# Designing a minibinder against TonB

The target is the energy transducer TonB from Xanthocytophaga flavus.

Target sequence: MPEFPGGVQAMHSFFKKNLQWPSNKTDIGGVVFVNFLIKPDGSIVEPGIAKGLTPDFDAEAIRVIKLMPNWIYPENPDETQLQGMRCSLPIRFSQK

Starting binder: MAGAIFYKNGFLYVYAKKDNPVFIIPKDYEIDKKDFKELEKLLEKIRKSKDKKERKKLYDKIIEILEKYVQ

A model of the two together, with the target as the first chain:
């Protein structure tokens, strides 16, 4: 299975550093589910929204997943994984 | 075998089959048993479904369950 480089802690640090609250605040946040294709070289392509929250949060989620480092791809991909793996990832927006 | 729900290195992986997305959820604790069984049922329905609209609704239900475990 694909892995974020440095594991879950590196992923949390990445989102903490790069996510921005998209506009003047509200007390509303939530989760955006993004999708993308991870290629065998670990690069991310075809970013999209699997389940959105608002246009502003969705746009920020797309912006940030484009900044992700290359993921670690499975060492011995089977024939069905030779061209990539489509993944879905949650991004939580919370202000505090 | 094909399709699974498993935890590895701080991530929950949920997938039905090769041509469907792999859900990758960062989490620190195990899924509730009722949710695990419901996810298994939904994944089986997705594997058997020939209707794209039906599969989208099933994926939306999976997302609703998984959102509970997102930090």
């Amino acid at each position: 299975m694909p892995e974020f480089p440095g594991g879950v802690q590196a992923m949390h640090s990445f989102f903490k550093k790069n996510l921005q609250w998209p506009s003047n605040k509200t007390d509303i946040g939530g989760v955006v589910f993004v999708n993308f294709l991870i290629k065998p070289d670990g690069s991310i392509v075809e970013p999209g929204i699997a389940k959105g929250l608002t246009p502003d949060f969705d746009a920020e989620a797309i912006r940030v997943i484009k900044l992700m480092p290359n993921w670690i791809y499975p060492e011995n991909p089977d024939e069905t994984q030779l061209q990539g793996m489509r993944c879905s990832l949650p991004i939580r927006f919370s202000q505090k | 075998m094909a399709g699974a729900i498993f935890y590895k290195n701080g991530f929950l992986y949920v997938y039905a089959k090769k041509d469907n997305p792999v859900f990758i959820i960062p989490k620190d604790y195990e899924i509730d048993k009722k949710d695990f069984k419901e996810l298994e049922k939904l994944l089986e329905k997705i594997r058997k479904s020939k209707d794209k609209k039906e599969r989208k609704k099933l994926y939306d239900k999976i997302i609703e369950i998984l959102e509970k475990y997102v930090q």

Every structure and outcome here comes from prediction, and none has been measured.

1. How do the binder replacements Phe11→Tyr and Ile24→Met compare with the incumbent, the best design so far? Predicted affinity falls. Tyr11 still meets target Val8 and Met11 but loses Gly7, while Met24 keeps isoleucine's contacts with target Trp71, Cys87 and Ser88. Binder Lys8 also loses its salt bridge to target Glu3. The added hydroxyl may suit this nonpolar patch poorly, but either replacement could be responsible.

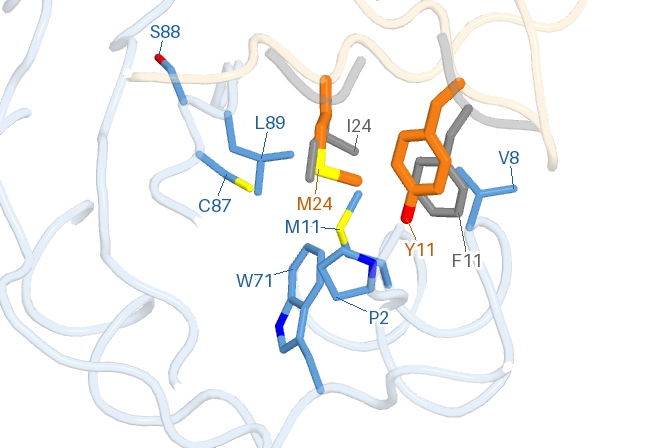
Ile24→Met and Phe11→Tyr near target Val8, Met11, Trp71 and Cys87, with old side chains gray, new ones orange and target residues blue. Dashes in these pictures mark polar contacts in a single prediction; the text goes by what most predictions agree on, which may be fewer bonds.

2. What follows from Ile63→Val with Val70→Tyr? Predicted affinity falls sharply. Val63 still rests on target Phe33 and Lys51. Tyr70 lies against target Val31, Pro90 and Arg92 but lacks valine's backbone hydrogen bond to Arg92, suggesting that the ring displaces the binder's tail.

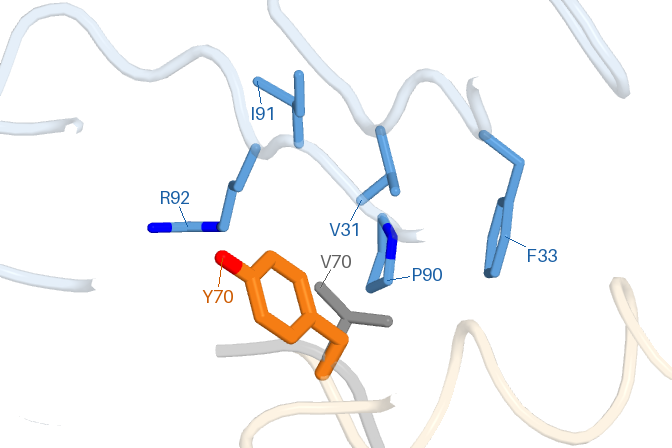
Val70→Tyr beside target Val31, Pro90 and Arg92.

3. What do Lys8→Arg and Tyr13→Trp do? They lower predicted affinity. Arg8 keeps the charge but only grazes target Met1 and Glu3, losing the salt bridge. Trp13 lies against target Met1 and Pro2 without tyrosine's hydrogen bond to the Pro2 backbone. Either bulkier side chain may fit this edge less well.

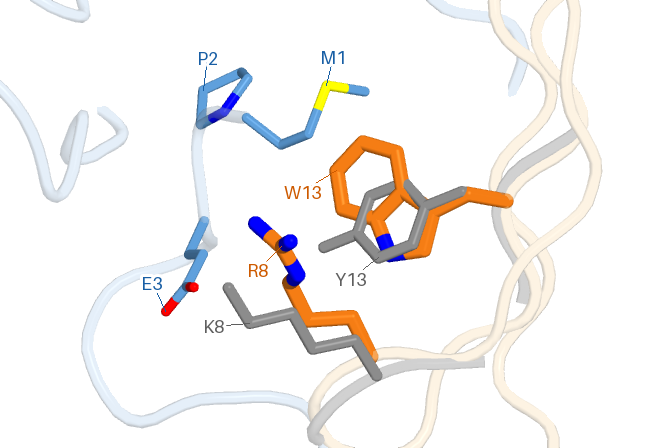
Tyr13→Trp and Lys8→Arg beside target Met1, Pro2 and Glu3.

4. How does Pro21→Phe with Gln71→Asn fare? Predicted affinity rises, and this variant becomes the incumbent. Proline met only target Arg86, whereas Phe21 also covers Asn35 and Ser88. Asn71, like glutamine, just brushes target Arg92. Broader packing and relief from proline's strand-unfriendly backbone are plausible causes, though neither replacement is tested alone.

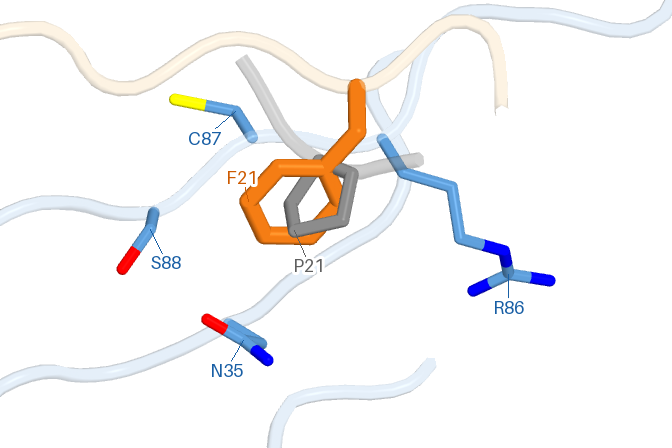
Pro21→Phe beside target Asn35, Arg86 and Ser88.

5. What is the effect of Lys17→Gly and Glu64→Asp? Predicted affinity falls. Asp64 forms a salt bridge with target Lys51 that glutamate lacked, but binder Asn20 stops packing against target Thr80, and Phe21 trades target Asn35 for Cys87. Neither residue at position 17 holds a lasting contact, so glycine may act by loosening the loop.

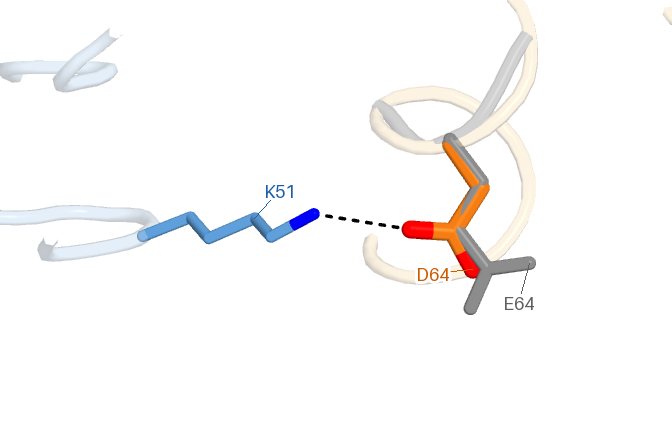
Glu64→Asp beside target Lys51.

6. What happens when Ile25→Val accompanies Glu64→Asp? Predicted affinity holds about level, so the incumbent stays. The smaller Val25 still sits against target Pro90, and Asp64 again pairs with target Lys51, without a clear net benefit.

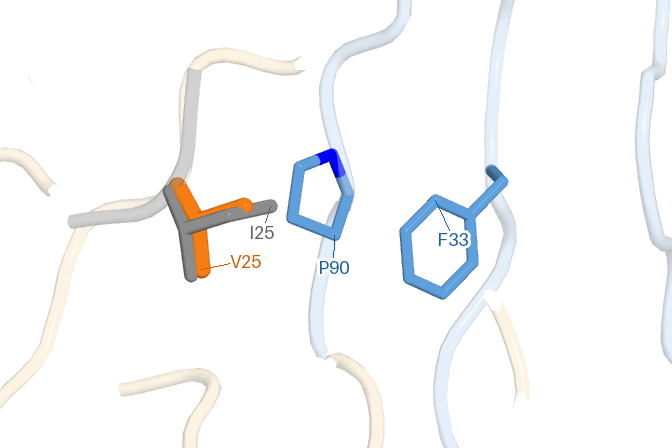
Ile25→Val near target Phe33 and Pro90.

7. Do Gly3→Ser and Tyr29→Glu make a difference? Predicted affinity hardly moves. Neither loop position has a stable target contact before or after. A salt bridge appears elsewhere, between binder Lys17 and target Asp78, to little apparent effect.

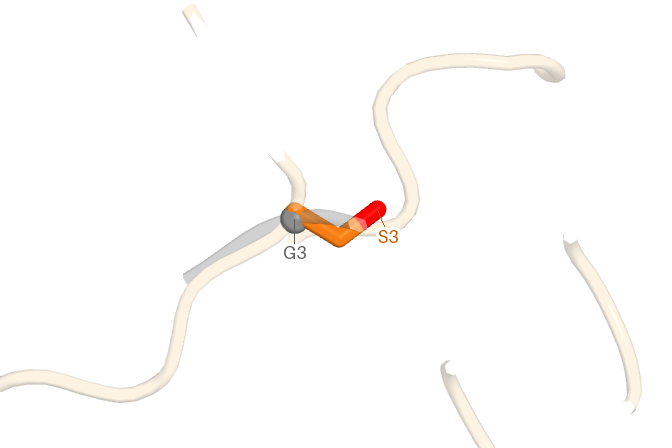
Gly3→Ser, with no target residue close enough to draw.

8. Where do Phe21→Leu and Ile63→Arg leave the design? Its predicted affinity is about the same. Leu21 gives up target Asn35 and Ser88, keeping Arg86 and adding Cys87. Arg63 retains target Phe33 and Lys51, reaches Ala50 and hydrogen-bonds to Ser88. Its long carbon stem probably stands in for isoleucine.

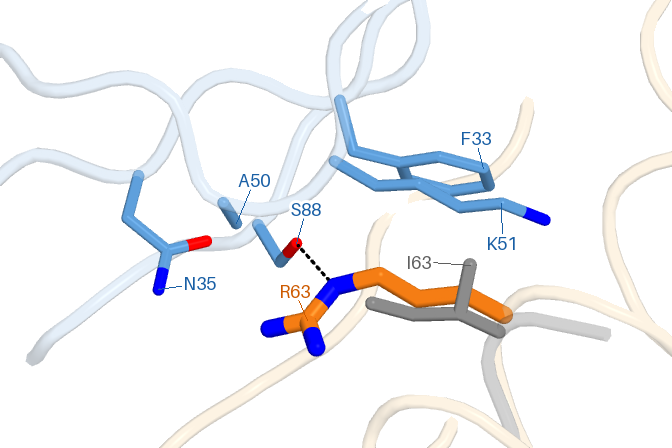
Ile63→Arg among target Phe33, Ala50, Lys51 and Ser88.

9. How about Phe11→Met with Phe23→Gln? Predicted affinity is essentially unchanged. The binder's new Met11 keeps target Val8 and Met11 but loses Gly7, as tyrosine did, so that contact seems dispensable. Where Phe23 simply lay against target Ser88, glutamine hydrogen-bonds to its side chain and backbone and also touches Phe33.

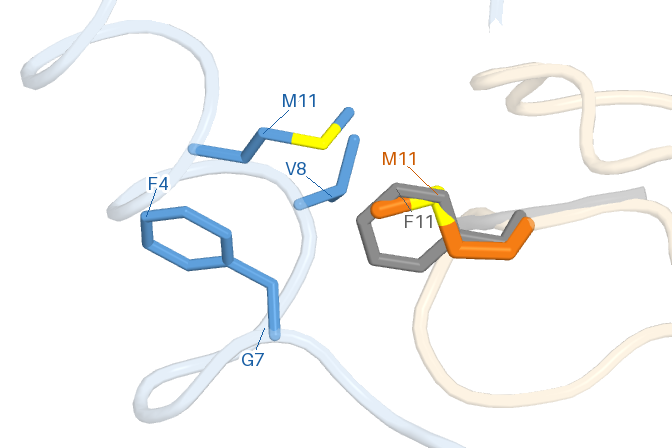
Phe11→Met beside target Gly7, Val8 and Met11.

10. What comes of Phe21→Val and Ile25→Phe? Predicted affinity falls steeply. Val21 reaches only target Arg86. Phe25 adds target Phe33 to its Pro90 contact, while binder Glu67 loses target Val31. The ring may crowd the space where the binder's helix settles, although the shortened side chain at 21 could share the blame.

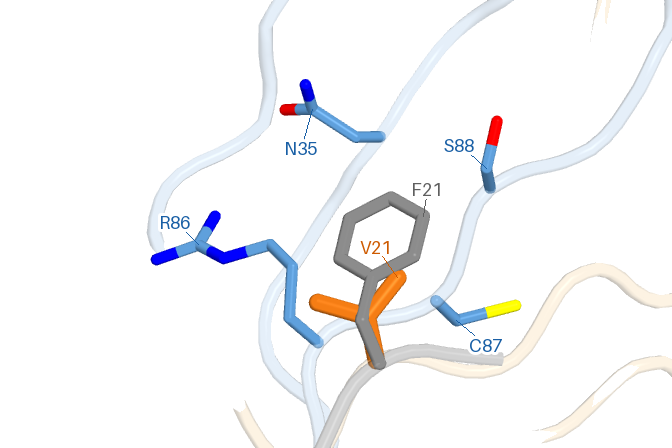
Phe21→Val near target Asn35, Arg86 and Ser88.

11. What results from Tyr13→Phe with Phe21→Leu? Predicted affinity stays much as it was. Phe13 keeps target Met1 but cannot hydrogen-bond to the Pro2 backbone, and Leu21 again meets target Arg86 and Cys87. That bond looks optional, so its loss alone probably does not explain variant 3.

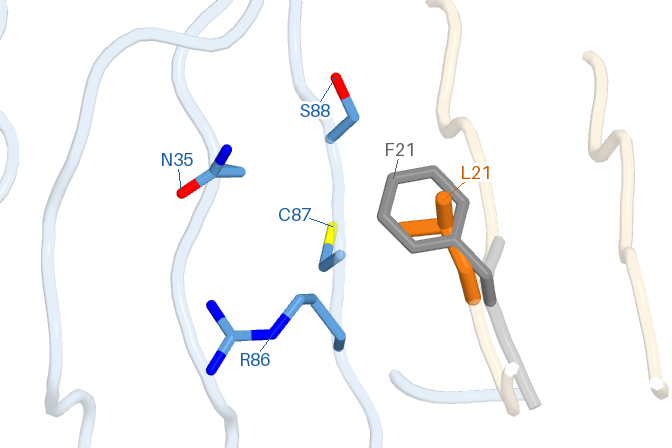
Phe21→Leu beside target Arg86 and Cys87.

12. How does the design respond to Gly10→Asp and Val70→Ser? Predicted affinity falls. Asp10 presses against target Val8, which glycine only skimmed, putting a charge beside a nonpolar group. Ser70 keeps target Pro90 but loses Val31 and the backbone hydrogen bond to Arg92. Both replacements of Val70 remove that bond, which hints that it matters.

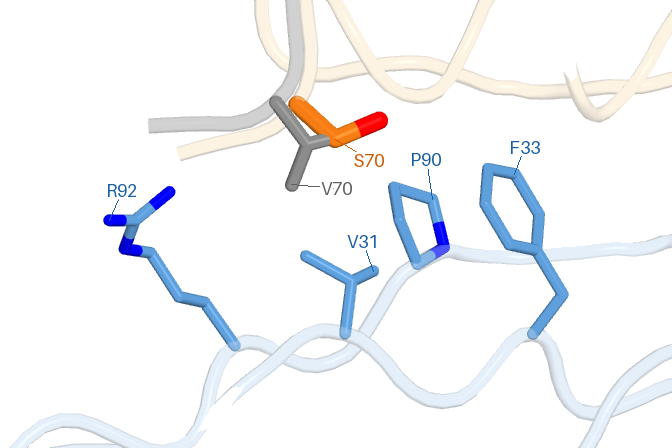
Val70→Ser near target Val31, Pro90 and Arg92.

13. What do Phe6→Val and Asn20→Met bring? They bring a fall in predicted affinity. Val6 no longer reaches target Met1. Met20 touches target Thr80 and Gln81 and preserves backbone pairing with Arg86, but it cannot supply asparagine's hydrogen bonds to the Thr80 and Gly84 backbones. Either loss could account for the result.

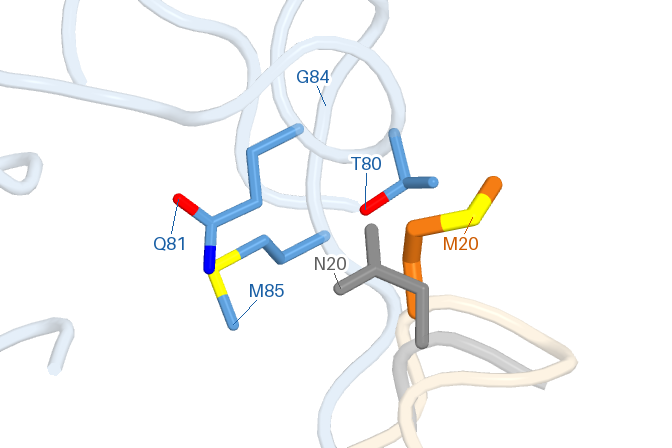
Asn20→Met beside target Thr80, Gln81 and Gly84.

14. What is the outcome of Lys27→Val with Glu64→Asp? Predicted affinity rises, and both replacements are carried forward. Asp64 pairs with target Lys51, while position 27 has no persistent contact either way. Binder Pro26 gains target Met11 and His12, and Asn71 hydrogen-bonds to His12, although Asn20 lets go of target Thr80. Since Asp64 brought no gain in variants 5 and 6, Val27 may help indirectly by settling its loop.

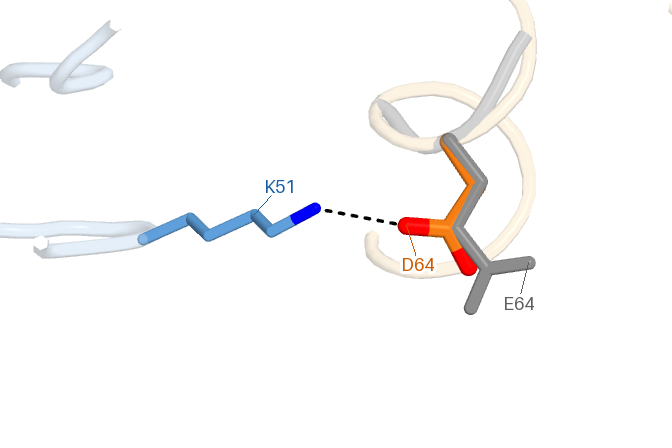
Glu64→Asp beside target Lys51.

15. What happens with Ile25→Arg and Asp64→Glu? Predicted affinity falls a long way, and the complex cannot be modelled reliably, so the new contacts are unknown. Isoleucine had rested on target Pro90, and aspartate had paired with target Lys51. Earlier incumbents accommodated Glu64, which makes a long, charged Arg25 on a nonpolar patch the likelier cause.

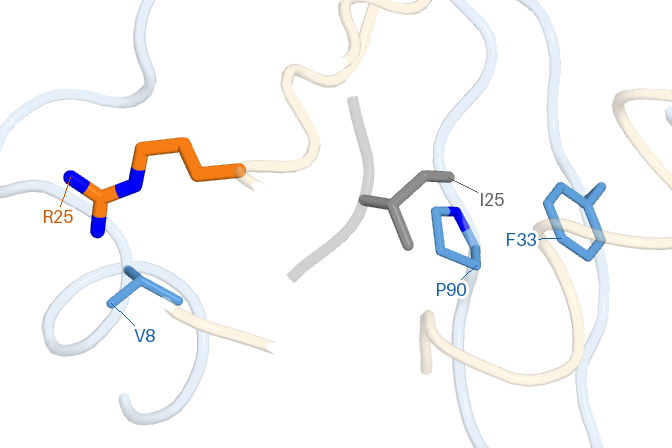
Ile25→Arg overlaid on the incumbent's pose, near target Val8, Phe33 and Pro90.

16. How do Phe21→Met and Asp64→Phe compare? Predicted affinity shows little change. Met21 keeps only target Arg86, and Phe64 gives up the Lys51 salt bridge without finding another partner. Neither broad packing at 21 nor that bridge seems essential, which points further toward Phe25 in variant 10.

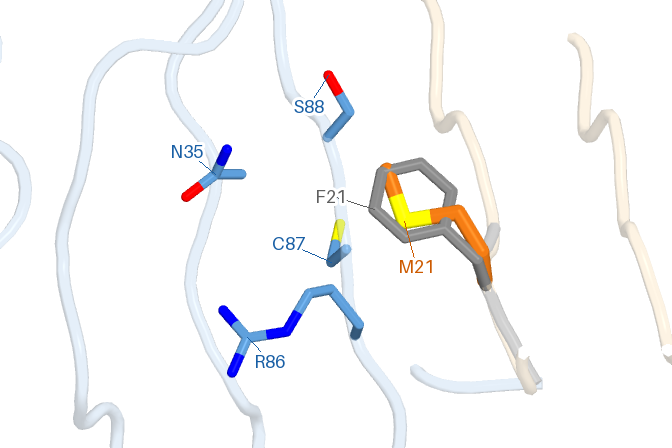
Phe21→Met near target Asn35, Arg86 and Ser88.

17. What does Phe21→Leu do alongside Tyr29→Glu? Predicted affinity remains about level, and the incumbent stands. Leu21 keeps target Arg86 and Cys87 while shedding Asn35 and Ser88, and position 29 still makes no lasting contact. Leucine again appears an adequate substitute for the ring.

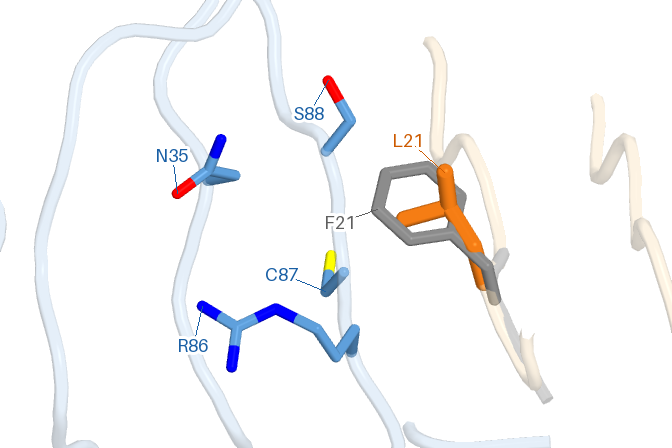
Phe21→Leu beside target Arg86 and Cys87.

The best design overall is variant 14, which carries Pro21→Phe, Lys27→Val, Glu64→Asp and Gln71→Asn. Its predicted affinity is far above that of the start, and its interface is modelled with confidence.

Final binder: MAGAIFYKNGFLYVYAKKDNFVFIIPVDYEIDKKDFKELEKLLEKIRKSKDKKERKKLYDKIIDILEKYVN

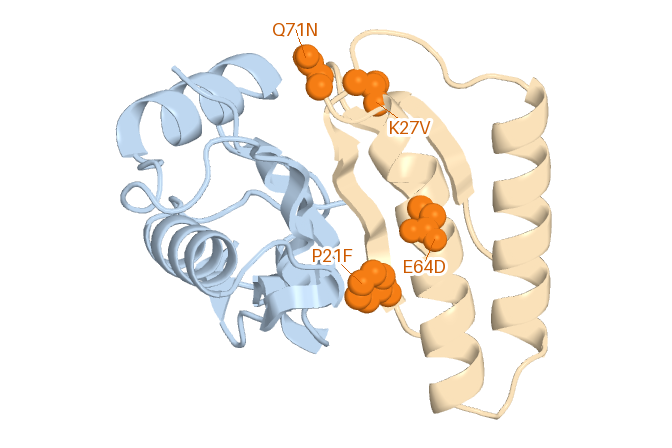
The whole final complex, with the target pale blue, the binder pale orange and side chains that differ from the start as orange spheres.

The predictions favor a binder strand that pairs with the backbone of target Arg86 and Ser88 through Val22 and Ile24, with Ile24 against target Trp71 and Cys87. Binder position 21 takes phenylalanine, leucine or methionine, and position 23 takes phenylalanine or glutamine. Position 25, over target Pro90, appears to need a compact, branched hydrophobe such as isoleucine or valine. Beside it, binder Pro26 meets target Met11 and His12, with valine favored at 27 in combination with Asp64.

Around the target's first residues, the predictions favor phenylalanine at binder position 6 and tyrosine or phenylalanine at 13 for Met1, lysine at 8 for Glu3, and phenylalanine or methionine at 11 for Val8 and Met11. On the binder's helix and tail, they favor isoleucine or arginine at 63 against target Phe33, and valine at 70 against target Val31 and Pro90, with its backbone bonded to Arg92. The salt bridge from binder Asp64 to target Lys51 seems optional.

Because every replacement came paired with another, the warnings are inferences. The predictions argue most strongly against a bulky or charged side chain at binder position 25 and against replacing Val70. They also counsel against giving up Gly10, Lys17 or Asn20, or shrinking Phe6.